Biochemist: How does a binder grip a patch where methionine, tryptophan and leucine lie among arginines and histidines? It has to cover greasy side chains while accommodating their polar neighbours. Our target is an alpha/beta hydrolase fold domain-containing protein from Actinomycetes.

Its sequence is: MAGERAEVRPVLQALSYPMLDDRTAERTDIDPRRLRMWSQRHNRLGWRAYLGPVANGPVPPLAAPARYVDLSAAPSAWIGVGTNDLFYDENIAYADRLRQAGVPCTLHEVRGGYHGFELIEHRAPVSRAFSRARMTALDEALNGKGRTAG

The starting design is a 92-residue minibinder: QSLERRENIAELIFKLFAFQPQVLYADDDDRSDEYEEFKEAADSLFSLDYSDDEAELVKEAKELLRDEYKQFRSLNGDDDDDDDFDRLFRRR

Backbone model:
Amino acid sequence: MAGERAEVRPVLQALSYPMLDDRTAERTDIDPRRLRMWSQRHNRLGWRAYLGPVANGPVPPLAAPARYVDLSAAPSAWIGVGTNDLFYDENIAYADRLRQAGVPCTLHEVRGGYHGFELIEHRAPVSRAFSRARMTALDEALNGKGRTAG
Amino acid sequence: QSLERRENIAELIFKLFAFQPQVLYADDDDRSDEYEEFKEAADSLFSLDYSDDEAELVKEAKELLRDEYKQFRSLNGDDDDDDDFDRLFRRR
Repeated sequence: MAGERAEVRPVLQALSYPMLDDRTAERTDIDPRRLRMWSQRHNRLGWRAYLGPVANGPVPPLAAPARYVDLSAAPSAWIGVGTNDLFYDENIAYADRLRQAGVPCTLHEVRGGYHGFELIEHRAPVSRAFSRARMTALDEALNGKGRTAG
Repeated sequence: QSLERRENIAELIFKLFAFQPQVLYADDDDRSDEYEEFKEAADSLFSLDYSDDEAELVKEAKELLRDEYKQFRSLNGDDDDDDDFDRLFRRR
């Protein structure tokens, strides 16, 4: 019964400041002094490493999730991002697209948060709150599925 | 073989940048595990033979890591010493 083996489907995408859109690397309007940890130099390097040869031509949607045309089949999402993160604008845009496609998306914004802030300042109250929000989203997604099973 | 190698290069580069803040900016009592992860990734990345395109990518990664290391040293009042940075990547 080849068709009975179901693919594993995530109940929730829990994404912390995800790198989704290769076109962010081409922006020149982001003030580098607001950024820590992940700058445009890091971002350009990261996309070149990830994309390899296709970086010089049309980028296929599978390589950059923000390029997907139809998001309606995507799993529900939790997205956490700080306002001083290089990916802030693209994360907001992706969350909006998910919602417009009928996909539930919780967006956790942290004022002043930079890329990786909760790992660096892990004892700060704002960092603990970020980590708890992510775990709460995951717990709620799993409990909803577990309640139907049991 | 070479497809597996390209995926490994990208993963190692991301690991270096993900753990460098823990090595450079964290308190001393928070550094031991992240330092070992950083060191392992650096050893792996900089010990491989690469194609010309891959070698340029790896060189740029090292230059960016060095620039951040120098910035950290300057902010802490330490003398800029390229030997200290190079020890993170040397085997001796």

Structural biologist: Every structure and binding outcome here comes from computation, not experiment. Each round is compared with the baseline, the best design so far.

Biochemist: Binder Y25, in helix 1, rests on target M37, and binder L57, in helix 3, on target L45, R48 and A49. Say what Y25V with L57Y does to the interaction.

Structural biologist: It loosens the predicted interaction, so the baseline stays. The variant has no reliable placement on the target, and neither substitution can be blamed alone.

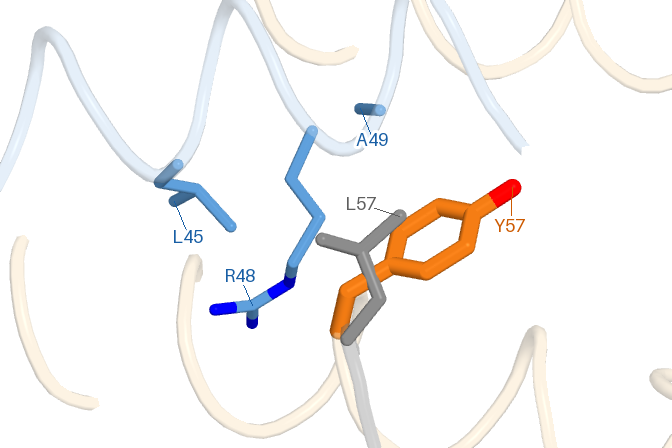
Binder L57Y beside target L45, R48 and A49, with the old side chain gray, the new one orange and target residues blue. The close-ups each come from a single predicted structure, whose polar contacts are dashed; the text goes by what most predictions agree on, which may be fewer bonds.

Biochemist: Binder E68, in helix 3, hydrogen-bonds to target H42. With E68K, is binding tightened or loosened?

Structural biologist: Seemingly neither, in the prediction, so E68 stays. The lysine lies against target M37 instead, and binder E60 replaces D67 in a salt bridge to target R41, which may compensate.

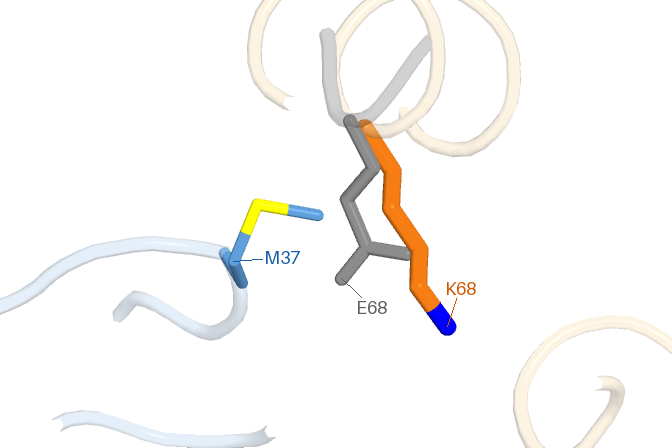
E68K near target M37, with the old binder laid onto the new pose.

Biochemist: Binder L64, also in helix 3, sits against target R41 and H42. If L64K were made, would binding suffer?

Structural biologist: Yes, predicted binding suffers, and leucine stays. No dependable pose emerges, but a positive charge beside an arginine is plausibly unwelcome.

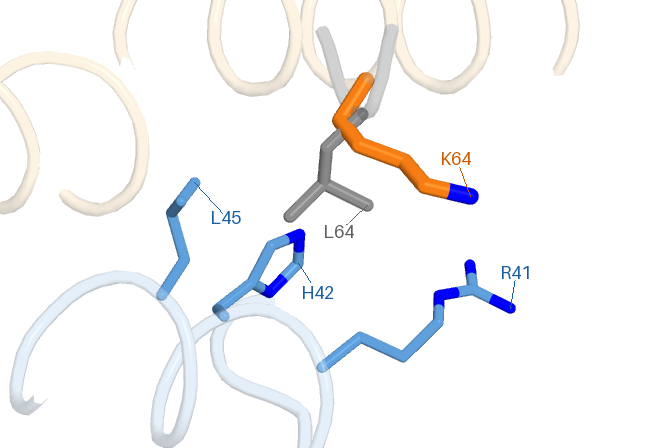
L64K beside target R41, H42 and L45.

Biochemist: What does L64Y do at that same contact?

Structural biologist: It loosens the modelled interaction and is dropped. The placement is again uncertain; perhaps a rigid ring fits poorly where leucine sat.

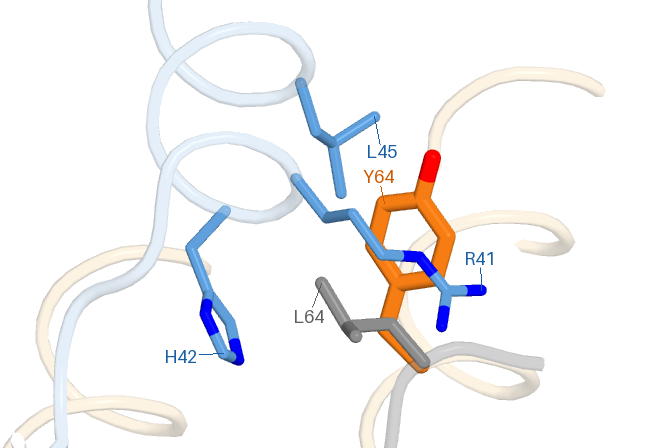
L64Y beside target R41, H42 and L45.

Biochemist: Binder Q22, in helix 1, grazes target L119 and I120. Does Q22W tighten or loosen binding?

Structural biologist: It tightens it, by the look of the prediction, and joins the baseline. The tryptophan only brushes target I120, but binder R31 gains hydrogen bonds to target H122 and the L119 backbone, so the benefit may be indirect.

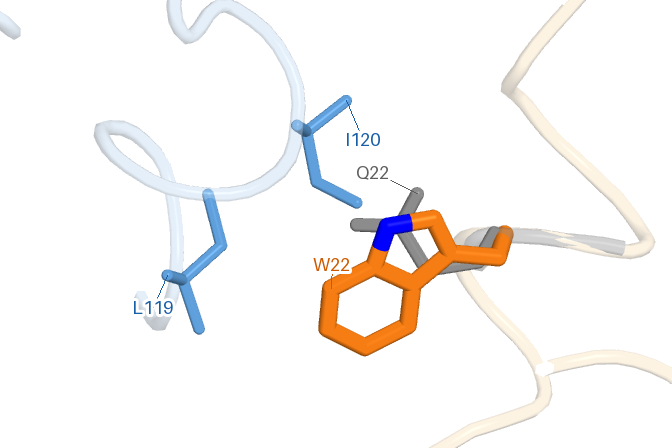
Q22W beside target L119 and I120.

Biochemist: Back to binder L64, against target R41 and H42. Would binding suffer with L64W?

Structural biologist: Yes, predicted binding suffers greatly, so leucine remains. There is no trustworthy pose. As with tyrosine, I suspect the ring is too bulky.

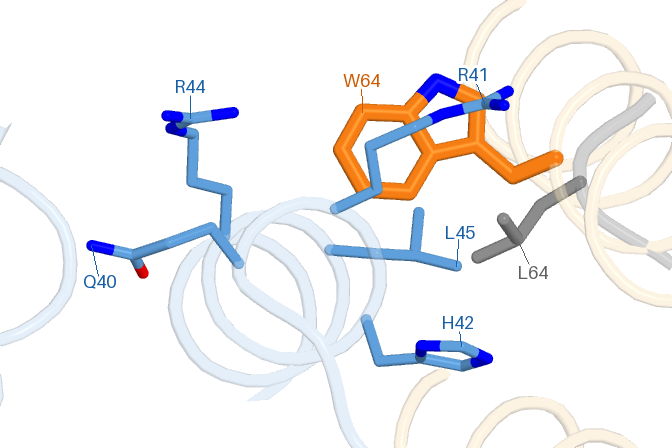
L64W laid onto the earlier design's pose, near target Q40, R41, H42, R44 and L45.

Biochemist: Binder P21, in helix 1, contacts target M37 and I120, while binder L64 still meets target R41 and H42. Say what P21Y with L64I does.

Structural biologist: The pair tightens the computed interaction, and both are carried forward. The tyrosine hydrogen-bonds to target R36 and lies against R36, M37 and Y114; the isoleucine keeps target R41. Binder F14 shifts onto target M37 and H115, and binder R6 bonds to the target's Y50 backbone. A ring offering both surface and a hydroxyl may suit this mixed patch, but neither substitution is tested alone.

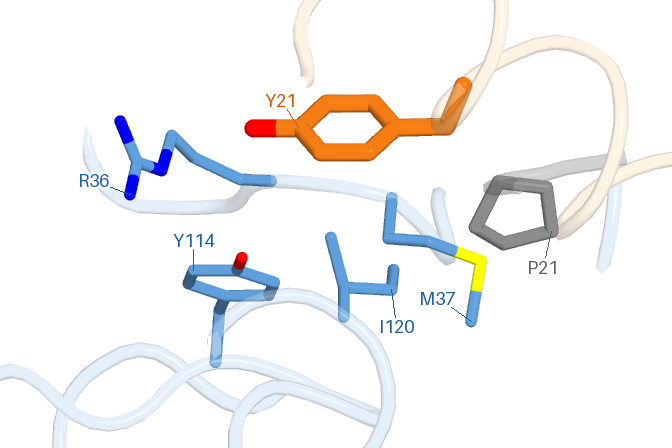
P21Y among target R36, M37, Y114 and I120.

Biochemist: In helix 1, binder I13 touches target L45, and binder F14 touches target M37, W38 and H115. With I13V and F14N, is binding tightened or loosened?

Structural biologist: Greatly loosened, in the model, and neither is kept. The valine only skims target L45, and the asparagine target W38. Lost hydrophobic packing is the likely cause.

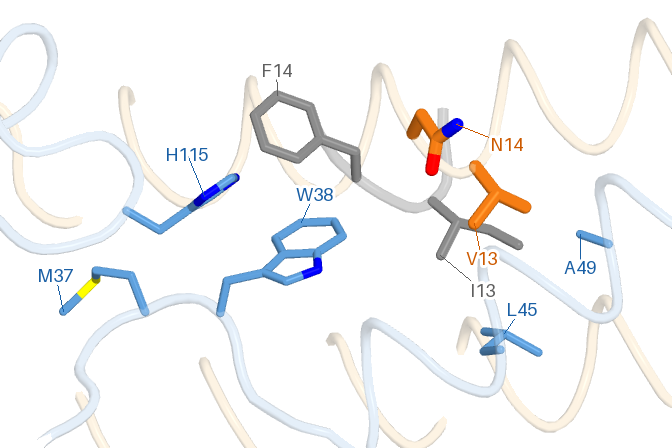
F14N and I13V near target M37, W38, L45, A49 and H115.

Biochemist: Binder E68 leans on target H42 and hydrogen-bonds to it. If E68D were made, would binding suffer?

Structural biologist: Yes, it is predicted to, so glutamate stays. Aspartate keeps the hydrogen bond, but the binder shifts, and helix 1 loses contacts with target Y50 and L45. The shorter reach may pull it out of position.

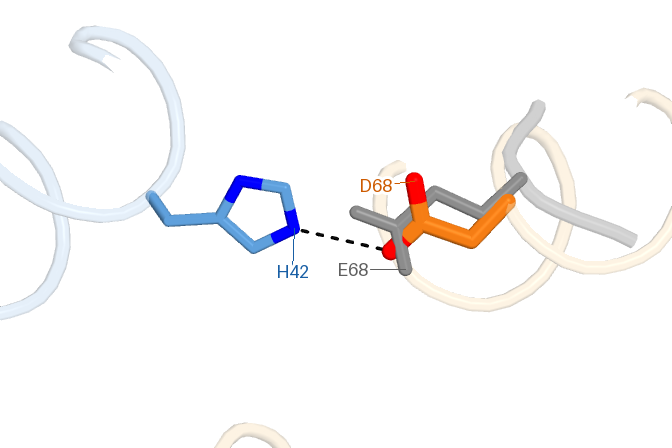
E68D beside target H42, with the old binder laid onto the new pose.

Biochemist: Binder R6, in helix 1, lies on target Y50 and bonds to its backbone; binder F38, in helix 2, just reaches target L119. What do R6G and F38Y do together?

Structural biologist: They loosen the predicted interaction sharply and are discarded. Neither new residue holds a steady target contact. Glycine removes the hydrogen-bonding side chain and may weaken the helix, though F38Y could contribute.

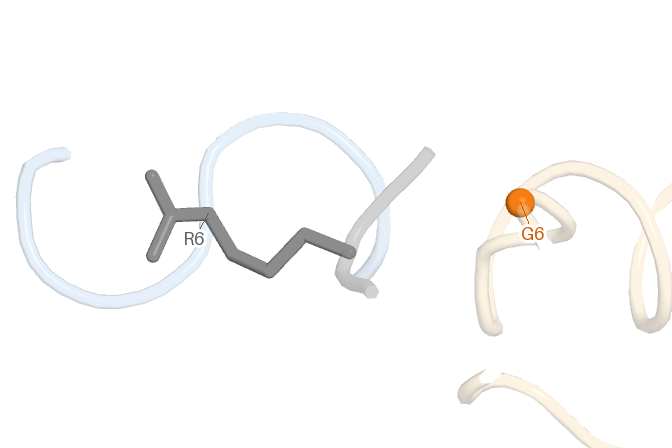
R6G, with the old binder laid onto the new pose and no target residue close enough to draw.

Biochemist: Binder F14 sits against target M37, W38 and H115. With F14I alone, is binding tighter or looser?

Structural biologist: Much looser, as computed, so phenylalanine stays. Isoleucine retains only target W38. Being hydrophobic seems insufficient; the broad ring probably spans what smaller side chains cannot.

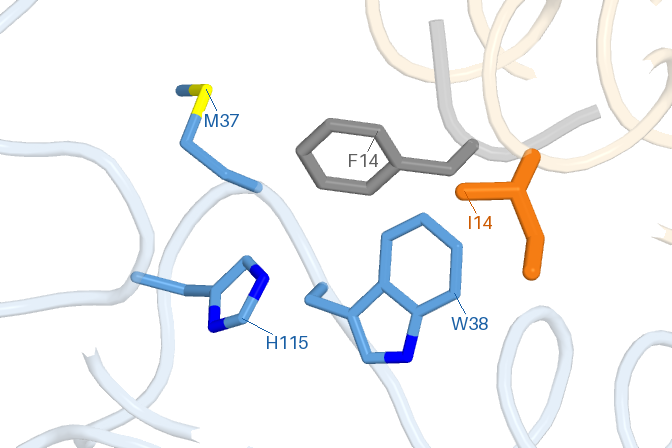
F14I beside target M37, W38 and H115.

Biochemist: Binder F17, one helical turn along, nestles against target W38, H42 and L45. Would F17E hurt binding?

Structural biologist: Yes, severely in the prediction, and it is dropped. Glutamate trades all three for target M37. A carboxylate is presumably a poor cover for this largely nonpolar surface.

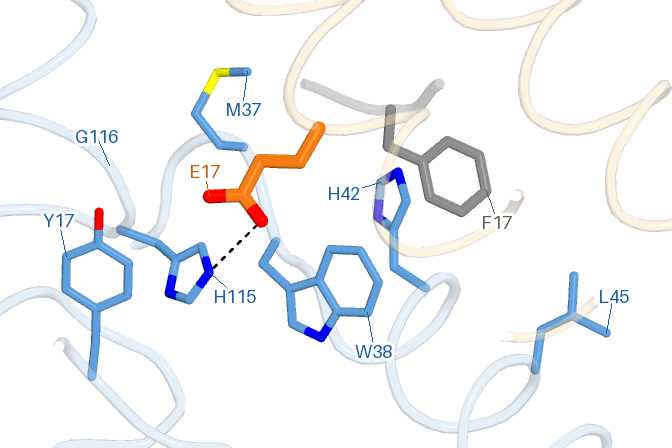
F17E among target residues including M37, W38, H42 and L45.

Biochemist: Binder D53, in helix 3, has no lasting target contact. Say what D53Y does.

Structural biologist: It tightens the modelled interaction and enters the baseline. Tyrosine lies against target R48, G52 and P53 and hydrogen-bonds to the backbones of R48 and G52. It appears to extend the interface onto surface that aspartate left unused.

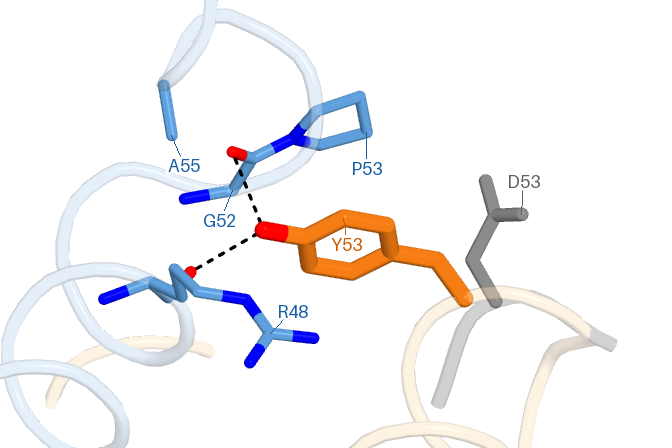
D53Y beside target R48, G52, P53 and A55.

Biochemist: Binder F17 meets target W38, H42 and L45, and its neighbour A18 meets target M37. With F17L and A18E, is binding tightened or loosened?

Structural biologist: Greatly loosened, by prediction, so both are rejected. Leucine keeps the same partners and glutamate reaches target W38, but the pose shifts and binder F14 loses target M37 and H115. The missing ring, the added charge or both could be responsible.

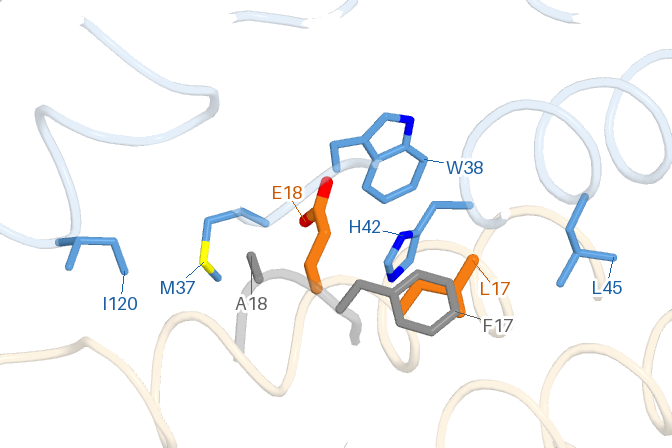
F17L and A18E near target M37, W38, H42, L45 and I120.

Biochemist: S32, in a binder loop, touches target H122. If S32E were made, would binding suffer?

Structural biologist: Yes, the expected loss is large, and serine stays. Glutamate finds no stable contact, and binder R6 and E7 let go of target Y50. A longer, charged side chain may fit poorly, though the local contacts don't explain those distant losses.

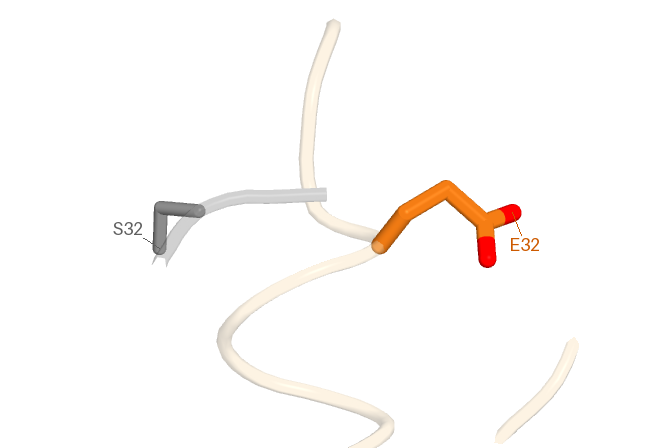
S32E, with the old binder laid onto the new pose and no target residue close enough to draw.

Biochemist: Binder A18 rests on target M37, and binder L57 on target L45, R48 and A49. What does A18V with L57F do?

Structural biologist: It greatly loosens the computed interaction, leaving the baseline unchanged. Both residues keep their partners, while binder W22 loses target L119. The contacts hardly explain so large a drop; extra bulk may disturb a close fit.

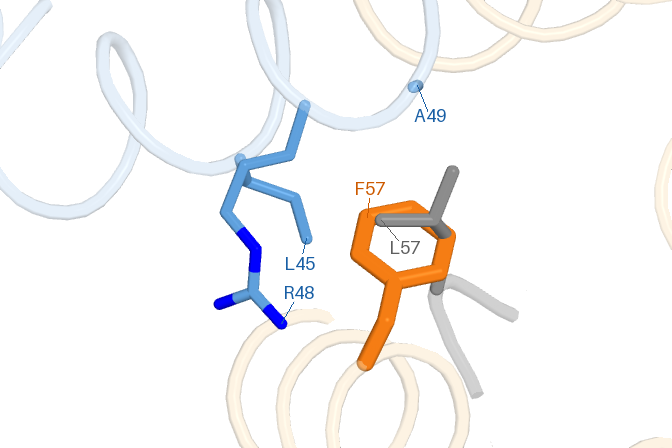
L57F near target L45, R48 and A49, with the old binder laid onto the new pose.

Biochemist: In this baseline, neither binder Y25 nor loop residue D27 steadily touches the target. Do Y25H and D27P tighten or loosen binding?

Structural biologist: Seemingly neither, in the model, so they are not adopted. Both positions remain without a steady contact, although binder D30 gains a hydrogen bond to target H122.

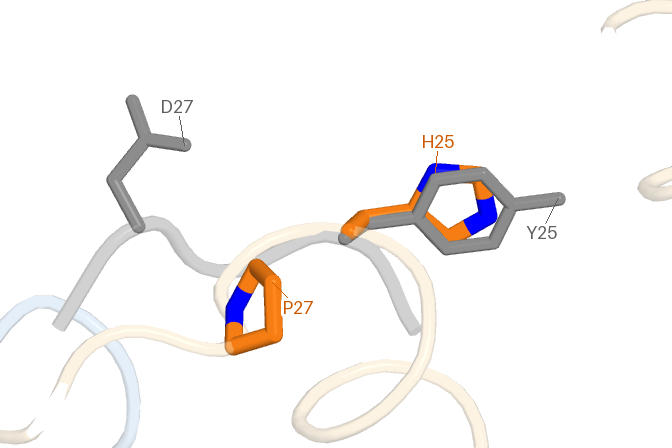
Y25H and D27P, with no target residue close enough to draw.

Biochemist: Would binding suffer with D27P alone, at that unengaged loop position?

Structural biologist: No, it is predicted to hold steady, and the baseline stands. Proline has no lasting target contact. The bond from binder D30 to target H122 reappears, apparently adding little.

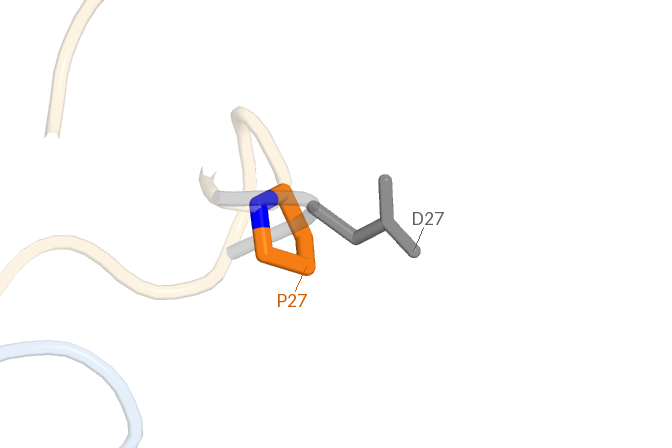
D27P, with no target residue close enough to draw.

Biochemist: Which design is best overall?

Structural biologist: The one carrying P21Y, Q22W, D53Y and L64I. Its predicted binding is far better than the starting design's, and its interface is modelled with confidence.

Its sequence is: QSLERRENIAELIFKLFAFQYWVLYADDDDRSDEYEEFKEAADSLFSLDYSDYEAELVKEAKEILRDEYKQFRSLNGDDDDDDDFDRLFRRR

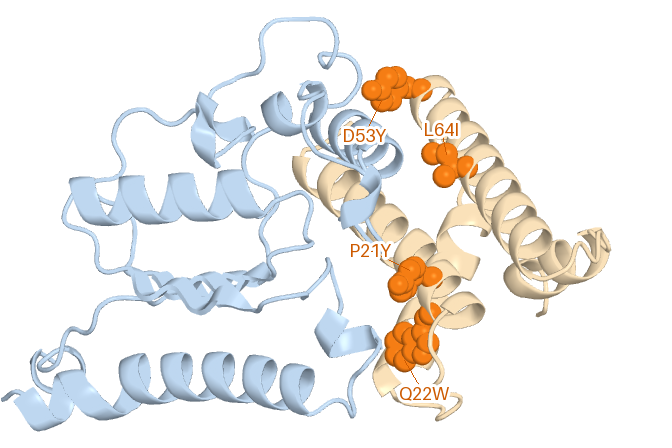
The final complex, with the target pale blue, the binder pale orange and side chains that differ from the start as orange spheres.

Biochemist: So what does this target want from a binder?

Structural biologist: The predictions favor an aromatic core on helix 1, with binder F14 and F17 covering target M37, W38, H42, L45 and H115. They favor more rings around it: binder W22 by target L119 and I120, binder Y53 bonding to the target backbone, and binder Y21, introduced together with I64, by target R36 and Y114.

On helix 3 they favor moderate aliphatic side chains at 57 and 64, with acidic residues nearby: binder E60 and D67 pair with target R48 and R41, and binder E68 reaches target H42. Binder R6 and S32 appear worth keeping against target Y50 and H122.

They argue against shrinking the core rings, placing a charge at binder position 17, putting lysine or a large ring at 64, shortening E68, or putting glutamate at 32. Both paired substitutions that placed a ring at 57 also lower predicted binding, so added bulk looks more promising at the rim than where the packing is already close.